Side-chain substitutions in an antibody against an H-type small acid-soluble spore protein

The target was an H-type small acid-soluble spore protein from Bacillaceae: MSQYKKVSTCCGSTIKEDKTCDCPCQLIIALFNLLYRVDAGVTRVLYNGRPVGLHGAVDYEDGGTATVKFTENGIEQTIIVDSANDNVLYSFENVTKIEVTCVGDTCVGSVGVNGMTEPCR

The starting binder was an antibody Fv, made of heavy-chain and light-chain variable domains: VH: EVQLVQSGAEVKKPGASVKVSCKASGYTFTDYLIHWVRQAPGQGLEWIGYIDILEDFATYRRKFQGRVTMTADTSTSTVYMELSSLRSEDTAVYYCARDDGVRYSYRGLDYWGQGTLVTVSS VL: DVQVTQSPSSLSASVGDRVTITCRSSQSIDYYNRWRSLSWYLHKPGKAPQLLIYEASNRASGVPDRFSGSGSGTDFTLTISSLQPEDFATYYCQQRRNYRLTFGQGTKVEIK

The two are predicted to dock like this:
């Protein structure tokens, strides 16, 4: 049974500014993982689509060093995971692409998403 | 209702291979990982590996790497685990179990197959 | 891989007893994005394992209130508040710091 609960989160701050978002900030998907297995020297695209906010962690499971690139507002943001650094938090807005590149042994892991939101504005 | 139904018991000679099936029903087959776990006589539970059906890959515990292959047939909602070069210490009950590791919060291995006894004897 | 060790390996108890089983992992299993991914299972010979507790403290569907779990980081506990005849079994903890699972060696709970 796959059903997304719609939760509206918009413009966050209730303390210092009374701002109205130009669009509703809607939670698209609450929790999921994008699992990957990528051979050494290969780059795999895990997401390529419309801009979305993504908040979660990149996880190492096995293999070499995985370089995970998020294209946030047209700019690459890089997270690296390996056996010594196996869980790295991230929080990016307006992500259009996620790529994984592997060095060493075949990389296995996941891009864990704890929140996925529509862009405000 | 969620069910995992495994193939029947197998008797094999050392050096042979065995292929155990696990037919899933009652849920969206590709939304969940399937793990394989075994228990040899007098031993605890031992994880073998998992298959990600949606992304079409499997990963294995290192001691089984090179001897185990997990595949899925989405048309029949069935996962297979093949273990080759069998030894007497591979005698065990083999279980498939469902894991919500792809789309939902983790709830452990919530549904298990009934188990398949594989006996390796000369 | 993360190792988990249960204590005790076995115990004898009577119906009505309070039973406590501990599980310790070789490293913290708390991820920033996944919390306390430790599960407990009940296993009887000839039957499939049964999930009792997930995420350290949540009872699985249909599991009686006498089963409870607690802990975080590296130290976890399963408690059976009043042992019933159907609770004599082997209990396993299982960690999921990632998708590579590790089971404890098991704790056999036997009738005294």
């Amino acid at each position: 049974m796959s059903q997304y609960k719609k939760v509206s989160t918009c413009c966050g701050s209730t303390i210092k500014e009374d701002k109205t978002c130009d669009c509703p900030c809607q939670l698209i998907i609450a929790l999921f993982n994008l699992l990957y297995r990528v051979d050494a020297g290969v780059t795999r695209v895990l997401y390529n689509g419309r801009p979305v906010g993504l908040h979660g962690a990149v996880d190492y499971e096995d293999g070499g060093t995985a370089t995970v690139k998020f294209t946030e507002n047209g700019i690459e943001q890089t997270i690296i995971v390996d056996s010594a650094n196996d869980n790295v938090l991230y929080s990016f807005e307006n992500v259009t692409k996620i790529e994984v590149t592997c060095v060493g042994d075949t990389c296995v892991g996941s891009v864990g998403v704890n929140g996925m939101t529509e862009p405000c504005r | 209702e969620v069910q995992l139904v495994q193939s029947g018991a197998e008797v094999k000679k050392p050096g042979a291979s065995v292929k155990v099936s696990c037919k899933a029903s009652g849920y969206t087959f590709t939304d969940y990982l399937i793990h394989w776990v075994r228990q040899a006589p007098g031993q605890g539970l031992e994880w073998i590996g998992y298959i990600d059906i949606l992304e079409d890959f499997a990963t294995y515990r290192r001691k089984f790497q090179g001897r185990v292959t997990m595949t899925a047939d989405t048309s029949t909602s069935t996962v297979y685990m093949e273990l080759s070069s069998l030894r007497s210490e591979d005698t065990a009950v083999y279980y498939c179990a469902r894991d919500d590791g792809v789309r939902y919060s983790y709830r452990g291995l919530d549904y298990w197959g009934q188990g398949t006894l594989v006996t390796v004897s000369s | 891989d993360v190792q988990v060790t249960q204590s005790p390996s076995s115990l004898s108890a009577s119906v009505g007893d309070r039973v406590t089983i501990t599980c310790r992992s070789s490293q913290s299993i708390d991820y920033y994005n996944r919390w306390r991914s430790l599960s407990w299972y009940l296993h009887k010979p000839g039957k499939a394992p049964q999930l009792l507790i997930y995420e350290a403290s949540n009872r699985a569907s249909g599991v009686p209130d006498r089963f409870s779990g607690s802990g975080s980081g590296t130290d976890f506990t399963l408690t059976i508040s009043s042992l019933q005849p159907e609770d004599f079994a082997t209990y396993y903890c299982q960690q999921r710091r990632n998708y590579r699972l590790t089971f404890g060696q098991g704790t056999k709970v036997e009738i005294k």

The site lay mostly on the target's strands, where a hydrophobic patch around L35 sat between the polar N33, the basic R37 and an acidic stretch of D59, E61 and D62. In the starting design, heavy-chain F57 lay across target L35, Y36 and R37, and heavy-chain Y50 hydrogen-bonded to target E61. Light-chain R97 and R100 formed salt bridges with target D86 and D62, respectively.

Residues are numbered sequentially along each chain, not by an antibody scheme. Every structure and outcome here was computed, and none was measured in the lab.

1. With heavy-chain T59N, predicted affinity exceeded that of the starting design. This threonine in CDR-H2 had only grazed target E61, whereas asparagine hydrogen-bonded to it, probably because its amide reached the carboxylate more easily. Heavy-chain Y50 lost its packing against target L35, but the substitution was carried forward.

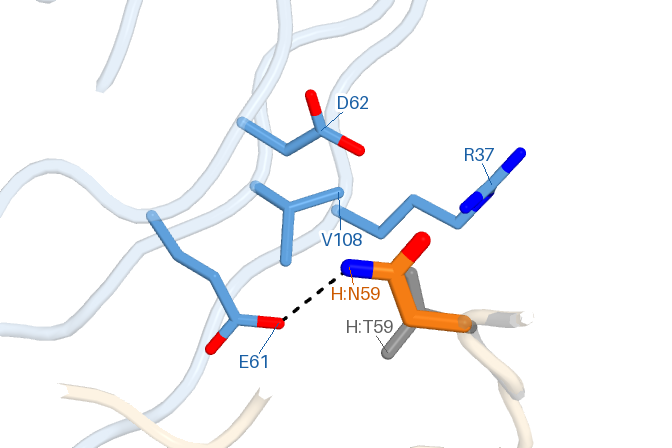
Heavy-chain T59N, with the old side chain in gray, the new one in orange, and target R37, E61, D62 and V108 in blue. In every panel, a dashed line is a polar contact in that particular model; the text follows the consensus of the predictions, so the two can differ.

2. For light-chain Y31F, predicted affinity was essentially unaltered. Removing the hydroxyl from this CDR-L1 ring cost a hydrogen bond to target D86 but preserved the packing against target N87. Either the bond mattered little or new contacts elsewhere, such as heavy-chain Y104 against target V113, made up for it. The tyrosine stayed.

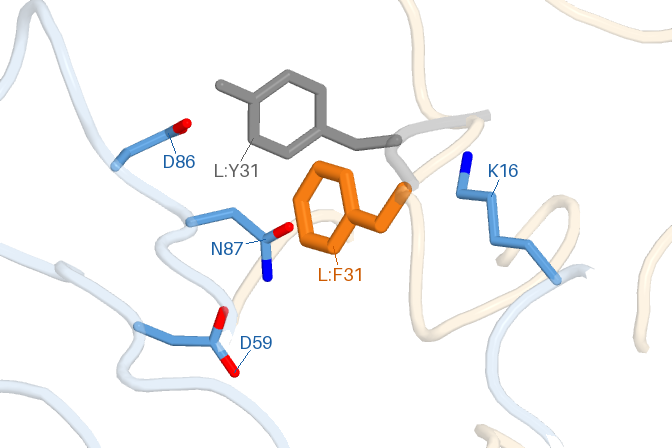
Light-chain Y31F, with target K16, D59, D86 and N87.

3. Heavy-chain F57W and light-chain Y99R together made a tighter predicted binder than the best design so far. In CDR-L3, the tyrosine had hydrogen-bonded to target N33. Arginine instead formed a salt bridge with target E61 while still resting against L35. In CDR-H2, the tryptophan retained only target R37 from the phenylalanine's contacts, and CDR-H3 lost its backbone hydrogen bonds to target N33. A positive charge beside the acidic stretch was a plausible source of the gain, but neither substitution was tested alone. Both were carried forward.

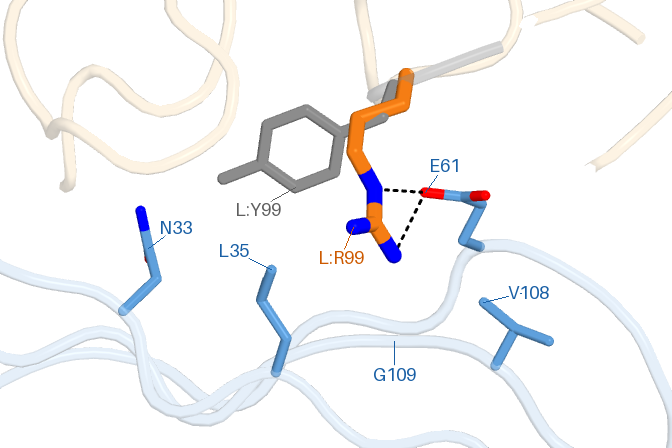
Light-chain Y99R, with target N33, L35, E61, V108 and G109.

4. Light-chain N98Y weakened predicted affinity for the target. Like the asparagine, the tyrosine in CDR-L3 lay against target E61, and it added packing and a hydrogen bond with target S110. However, the binder shifted, and light-chain W35 lost touch with target L35 and S110. The larger ring may have fitted only by unsettling the wider interface, and it was not kept.

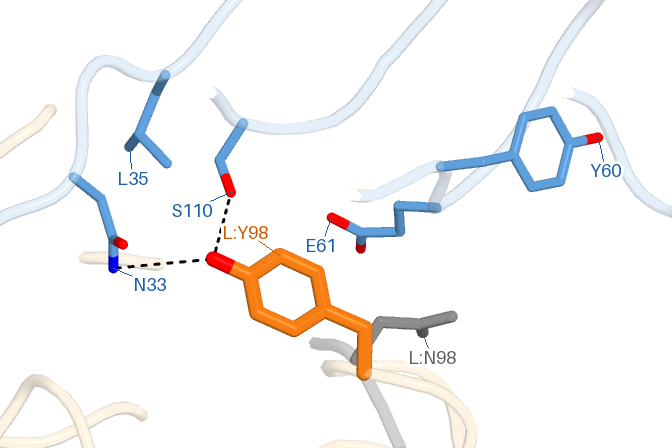
Light-chain N98Y, with target N33, L35, Y60, E61 and S110.

5. With heavy-chain Y50L, predicted affinity trailed far behind that of the best design so far. The CDR-H2 tyrosine had both leaned on target E61 and hydrogen-bonded to it. Leucine is shorter and has no hydroxyl to offer a carboxylate, a likely explanation, though the variant could not be placed reliably on the target. Y50 was retained.

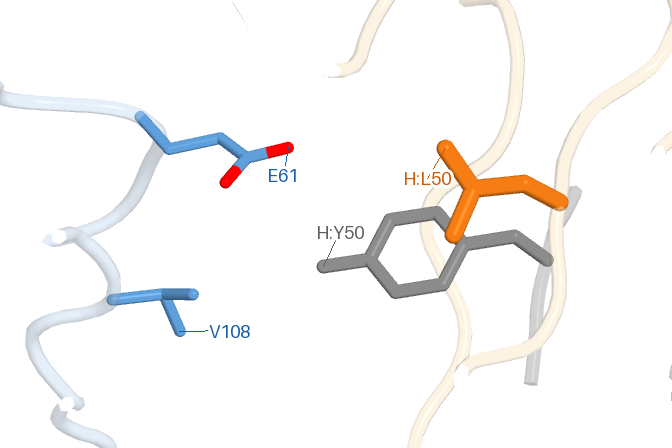
Heavy-chain Y50L, with target E61 and V108.

6. For heavy-chain R103F, modelled affinity was about the same. The CDR-H3 arginine had only brushed target N33, and phenylalanine made similarly faint contact with target L31, F32 and N33. The binder shifted, trading some CDR-L1 contacts for others. Neither side chain appeared to contribute much, and the best design so far stood.

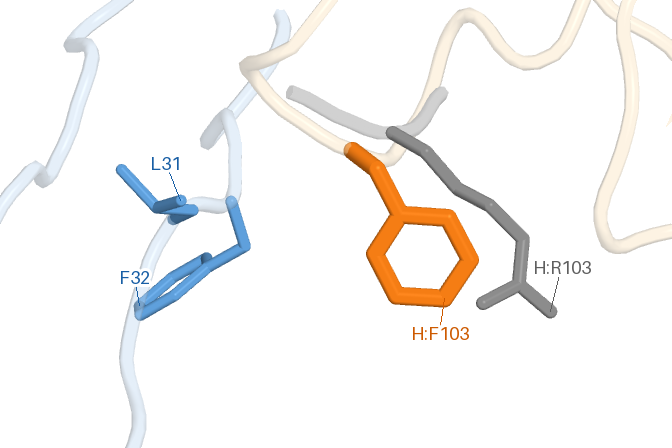
Heavy-chain R103F, with target L31 and F32.

7. Heavy-chain Y104F with light-chain N98R was predicted to make a far looser binder. The CDR-H3 tyrosine had rested on target L31 and F32, and the CDR-L3 asparagine on target E61. No dependable model of the new complex emerged, so contacts could not explain the drop or assign it to either substitution. Both were discarded.

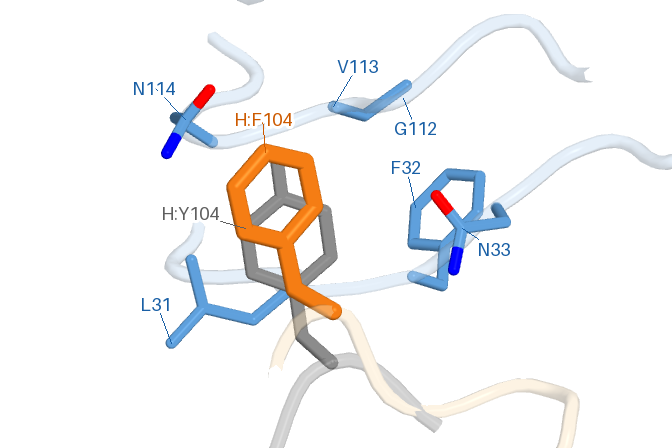
Heavy-chain Y104F, with target L31, F32, N33, G112, V113 and N114.

8. Heavy-chain N59D with light-chain Y32R greatly weakened predicted affinity. The asparagine had hydrogen-bonded to target E61, and the CDR-L1 tyrosine had covered target L89. Aspartate may have been repelled by the glutamate, and arginine may have suited the leucine less well than a ring did. The variant's placement was too uncertain to check either idea, and neither change was kept.

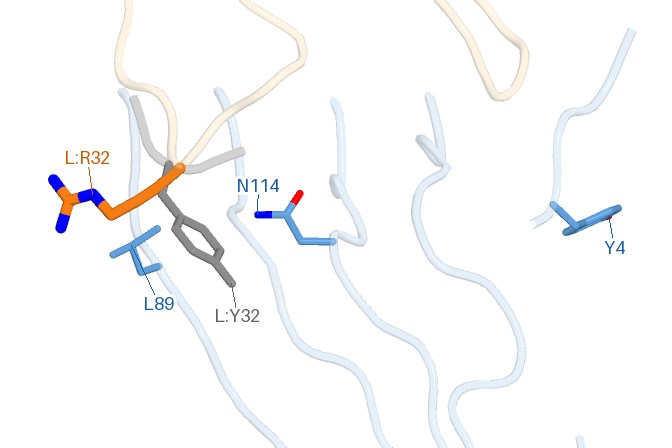
Light-chain Y32R, with target Y4, L89 and N114.

9. The affinity computed for heavy-chain W57D fell far below that of the best design so far. Aspartate kept the tryptophan's contact with target R37 and even added a salt bridge to it. An exposed charge pair was apparently a poor replacement for a broad aromatic surface in this part of CDR-H2, perhaps because charged groups must shed water to meet. The tryptophan stayed.

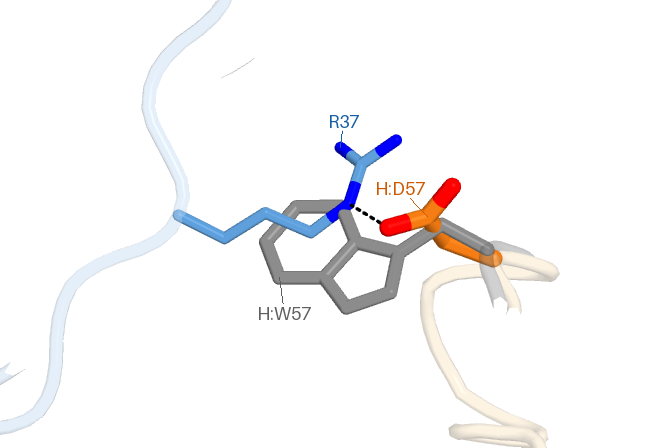
Heavy-chain W57D beside target R37, with the old binder overlaid on the new pose.

10. For light-chain W35P, expected affinity was essentially unchanged. The CDR-L1 tryptophan had touched target N33, L35, D59 and S110, while proline made no lasting contact. Light-chain R36 also lost its salt bridge with target D59. New packing, including light-chain Y31 against target D59, may have compensated, or the tryptophan's contacts were worth less than they looked. The proline was not adopted.

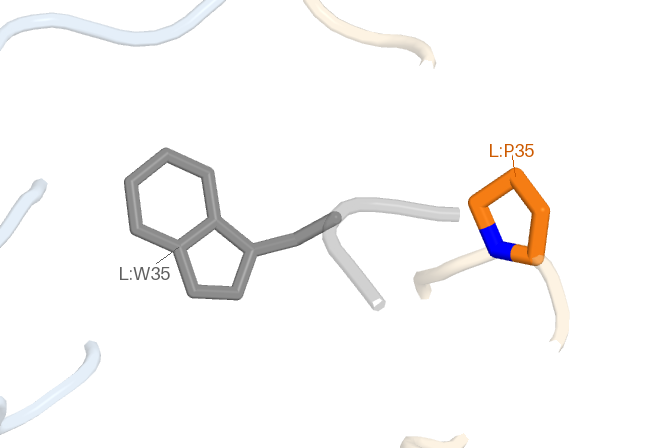
Light-chain W35P, with the old binder overlaid on the new pose and no target residue near enough to draw.

11. Light-chain R100F made a far looser predicted binder than the best design so far. The CDR-L3 arginine had lain along target E61 and formed a salt bridge with target D62. Phenylalanine touched both acids but could pair with neither charge. Covering carboxylates with a nonpolar ring was probably costly, and the substitution was dropped.

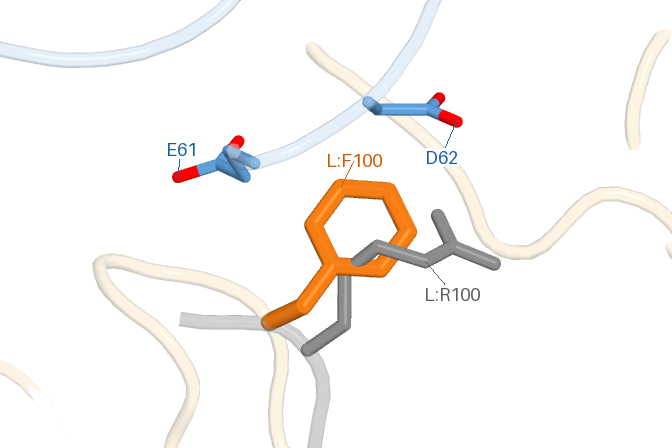
Light-chain R100F, with target E61 and D62.

12. Light-chain R100K lowered predicted affinity for the target. Lysine preserved both the packing against target E61 and the salt bridge with D62, so the contacts alone did not explain the loss. Together with the steeper fall in round 11, this suggested that positive charge mattered and that arginine's flat, branched tip engaged the acid better. R100 remained.

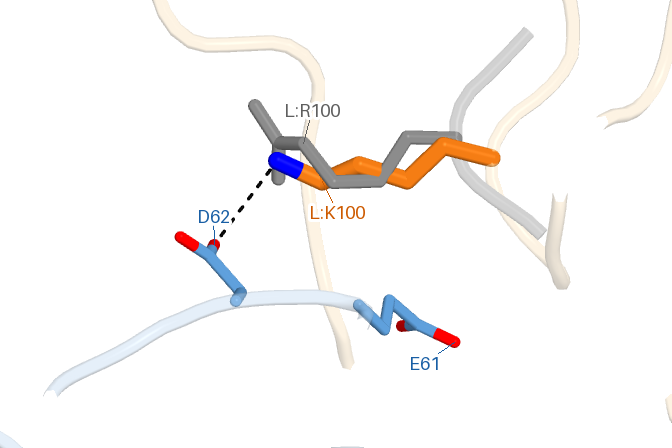
Light-chain R100K, with target E61 and D62.

13. With heavy-chain N59R and light-chain W35Y, modelled affinity lagged far behind that of the best design so far. Arginine gave up the asparagine's hydrogen bond to target E61, touching target D62 and pairing with target D105 instead. Tyrosine kept the tryptophan's contacts except target D59. The binder shifted, separating heavy-chain Y50 from target E61 and heavy-chain W57 from target R37. That rearrangement may have outweighed the new salt bridge, though neither substitution could be singled out. Both were set aside.

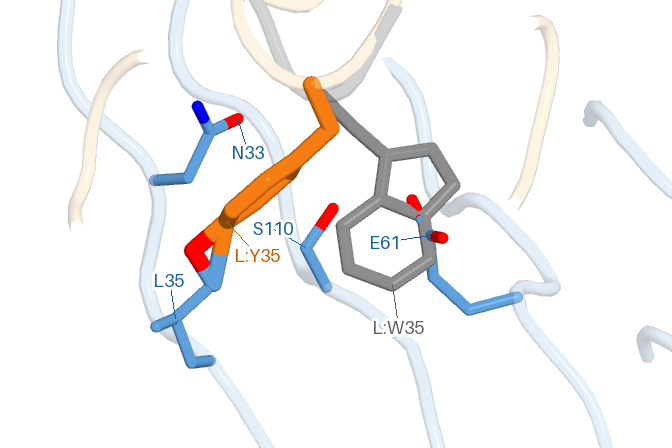
Light-chain W35Y near target N33, L35, E61 and S110, with the old binder overlaid on the new pose.

14. For light-chain N33F and R97H together, predicted affinity was reduced. In CDR-L1, phenylalanine settled against target L89, where asparagine had touched target A57 and hydrogen-bonded to D59. In CDR-L3, histidine replaced the salt bridge to target D86 with hydrogen bonds to target D59 and the Y60 backbone. Losing a charge pair on this acidic surface may have hurt, but the two effects were not separated. Neither change was carried forward.

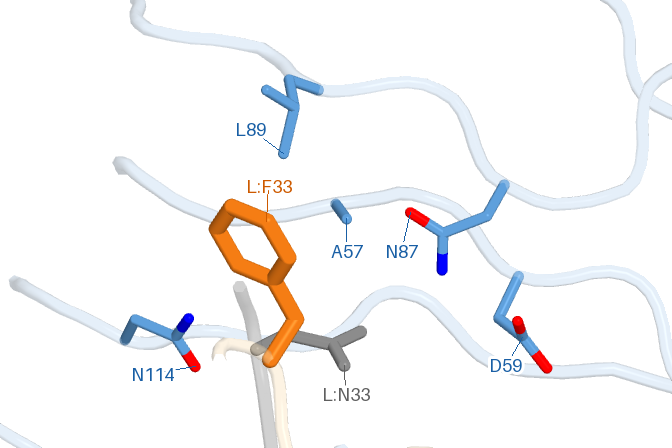
Light-chain N33F, with target A57, D59, N87, L89 and N114.

15. Heavy-chain D52Y and N59T together made a far tighter predicted binder than the best design so far. In CDR-H2, the aspartate had made no stable contact, whereas tyrosine packed against target L35. The restored threonine exchanged the hydrogen bond to target E61 for contact with target V108. Heavy-chain W57 also reached target L35, and the backbones of heavy-chain V102 and R103 hydrogen-bonded to target N33. Better cover for the hydrophobic patch and less negative charge near an acidic site could both have helped. Round 1 had favored asparagine over threonine, which hinted at a role for the tyrosine, but that comparison came from a different background. Both substitutions were kept.

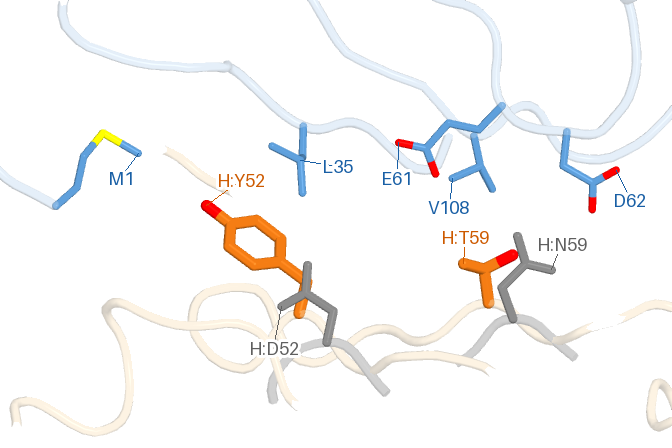
Heavy-chain N59T and D52Y, with target M1, L35, E61, D62 and V108.

The best design overall came from round 15 and was predicted to bind far more tightly than the start, with a confidently modelled interface. Its net changes were heavy-chain D52Y, heavy-chain F57W and light-chain Y99R.

Its sequence was: VH: EVQLVQSGAEVKKPGASVKVSCKASGYTFTDYLIHWVRQAPGQGLEWIGYIYILEDWATYRRKFQGRVTMTADTSTSTVYMELSSLRSEDTAVYYCARDDGVRYSYRGLDYWGQGTLVTVSS VL: DVQVTQSPSSLSASVGDRVTITCRSSQSIDYYNRWRSLSWYLHKPGKAPQLLIYEASNRASGVPDRFSGSGSGTDFTLTISSLQPEDFATYYCQQRRNRRLTFGQGTKVEIK

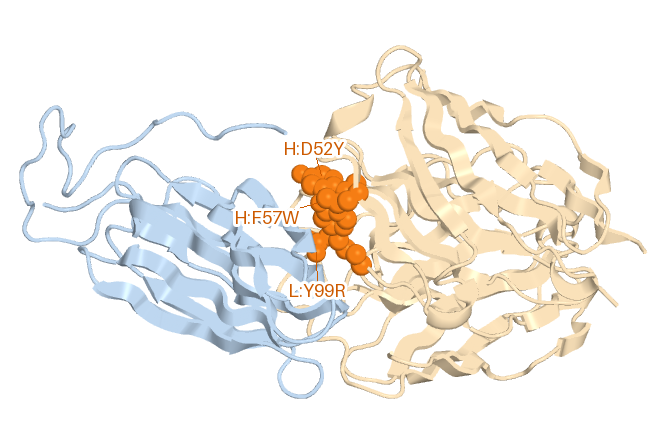
The whole final complex, with the target in pale blue, the binder in pale orange and the side chains that differ from the start as orange spheres.

Against this target, the predictions favored aromatic side chains over the hydrophobic patch. Heavy-chain Y52 and W57 shared target L35, with the tryptophan extending across target Y36, R37 and V108. Nearby, heavy-chain Y50 supplied a hydroxyl for target E61, and the CDR-H3 backbone held target N33. Heavy-chain position 59 did best with a small, neutral, polar residue, although charged ones were tried only alongside other changes.

Opposite the acids, the predictions favored arginines: light-chain R97 for target D86, light-chain R99 for target E61 and, most directly tested, light-chain R100 for target D62. Light-chain R36 and heavy-chain R62 added salt bridges to target D59 and D62. Light-chain positions 31 and 35 and heavy-chain position 103 each tolerated a substitution without benefit.

The predictions argued against trading the rings at heavy-chain 50 and 57 for leucine and aspartate, respectively, against bulk at light-chain 98, and against replacing light-chain R100, even with lysine. A new hydrogen bond or salt bridge was no guarantee of a gain, and the favored designs kept both the aromatic cover and the arginine pairings in place.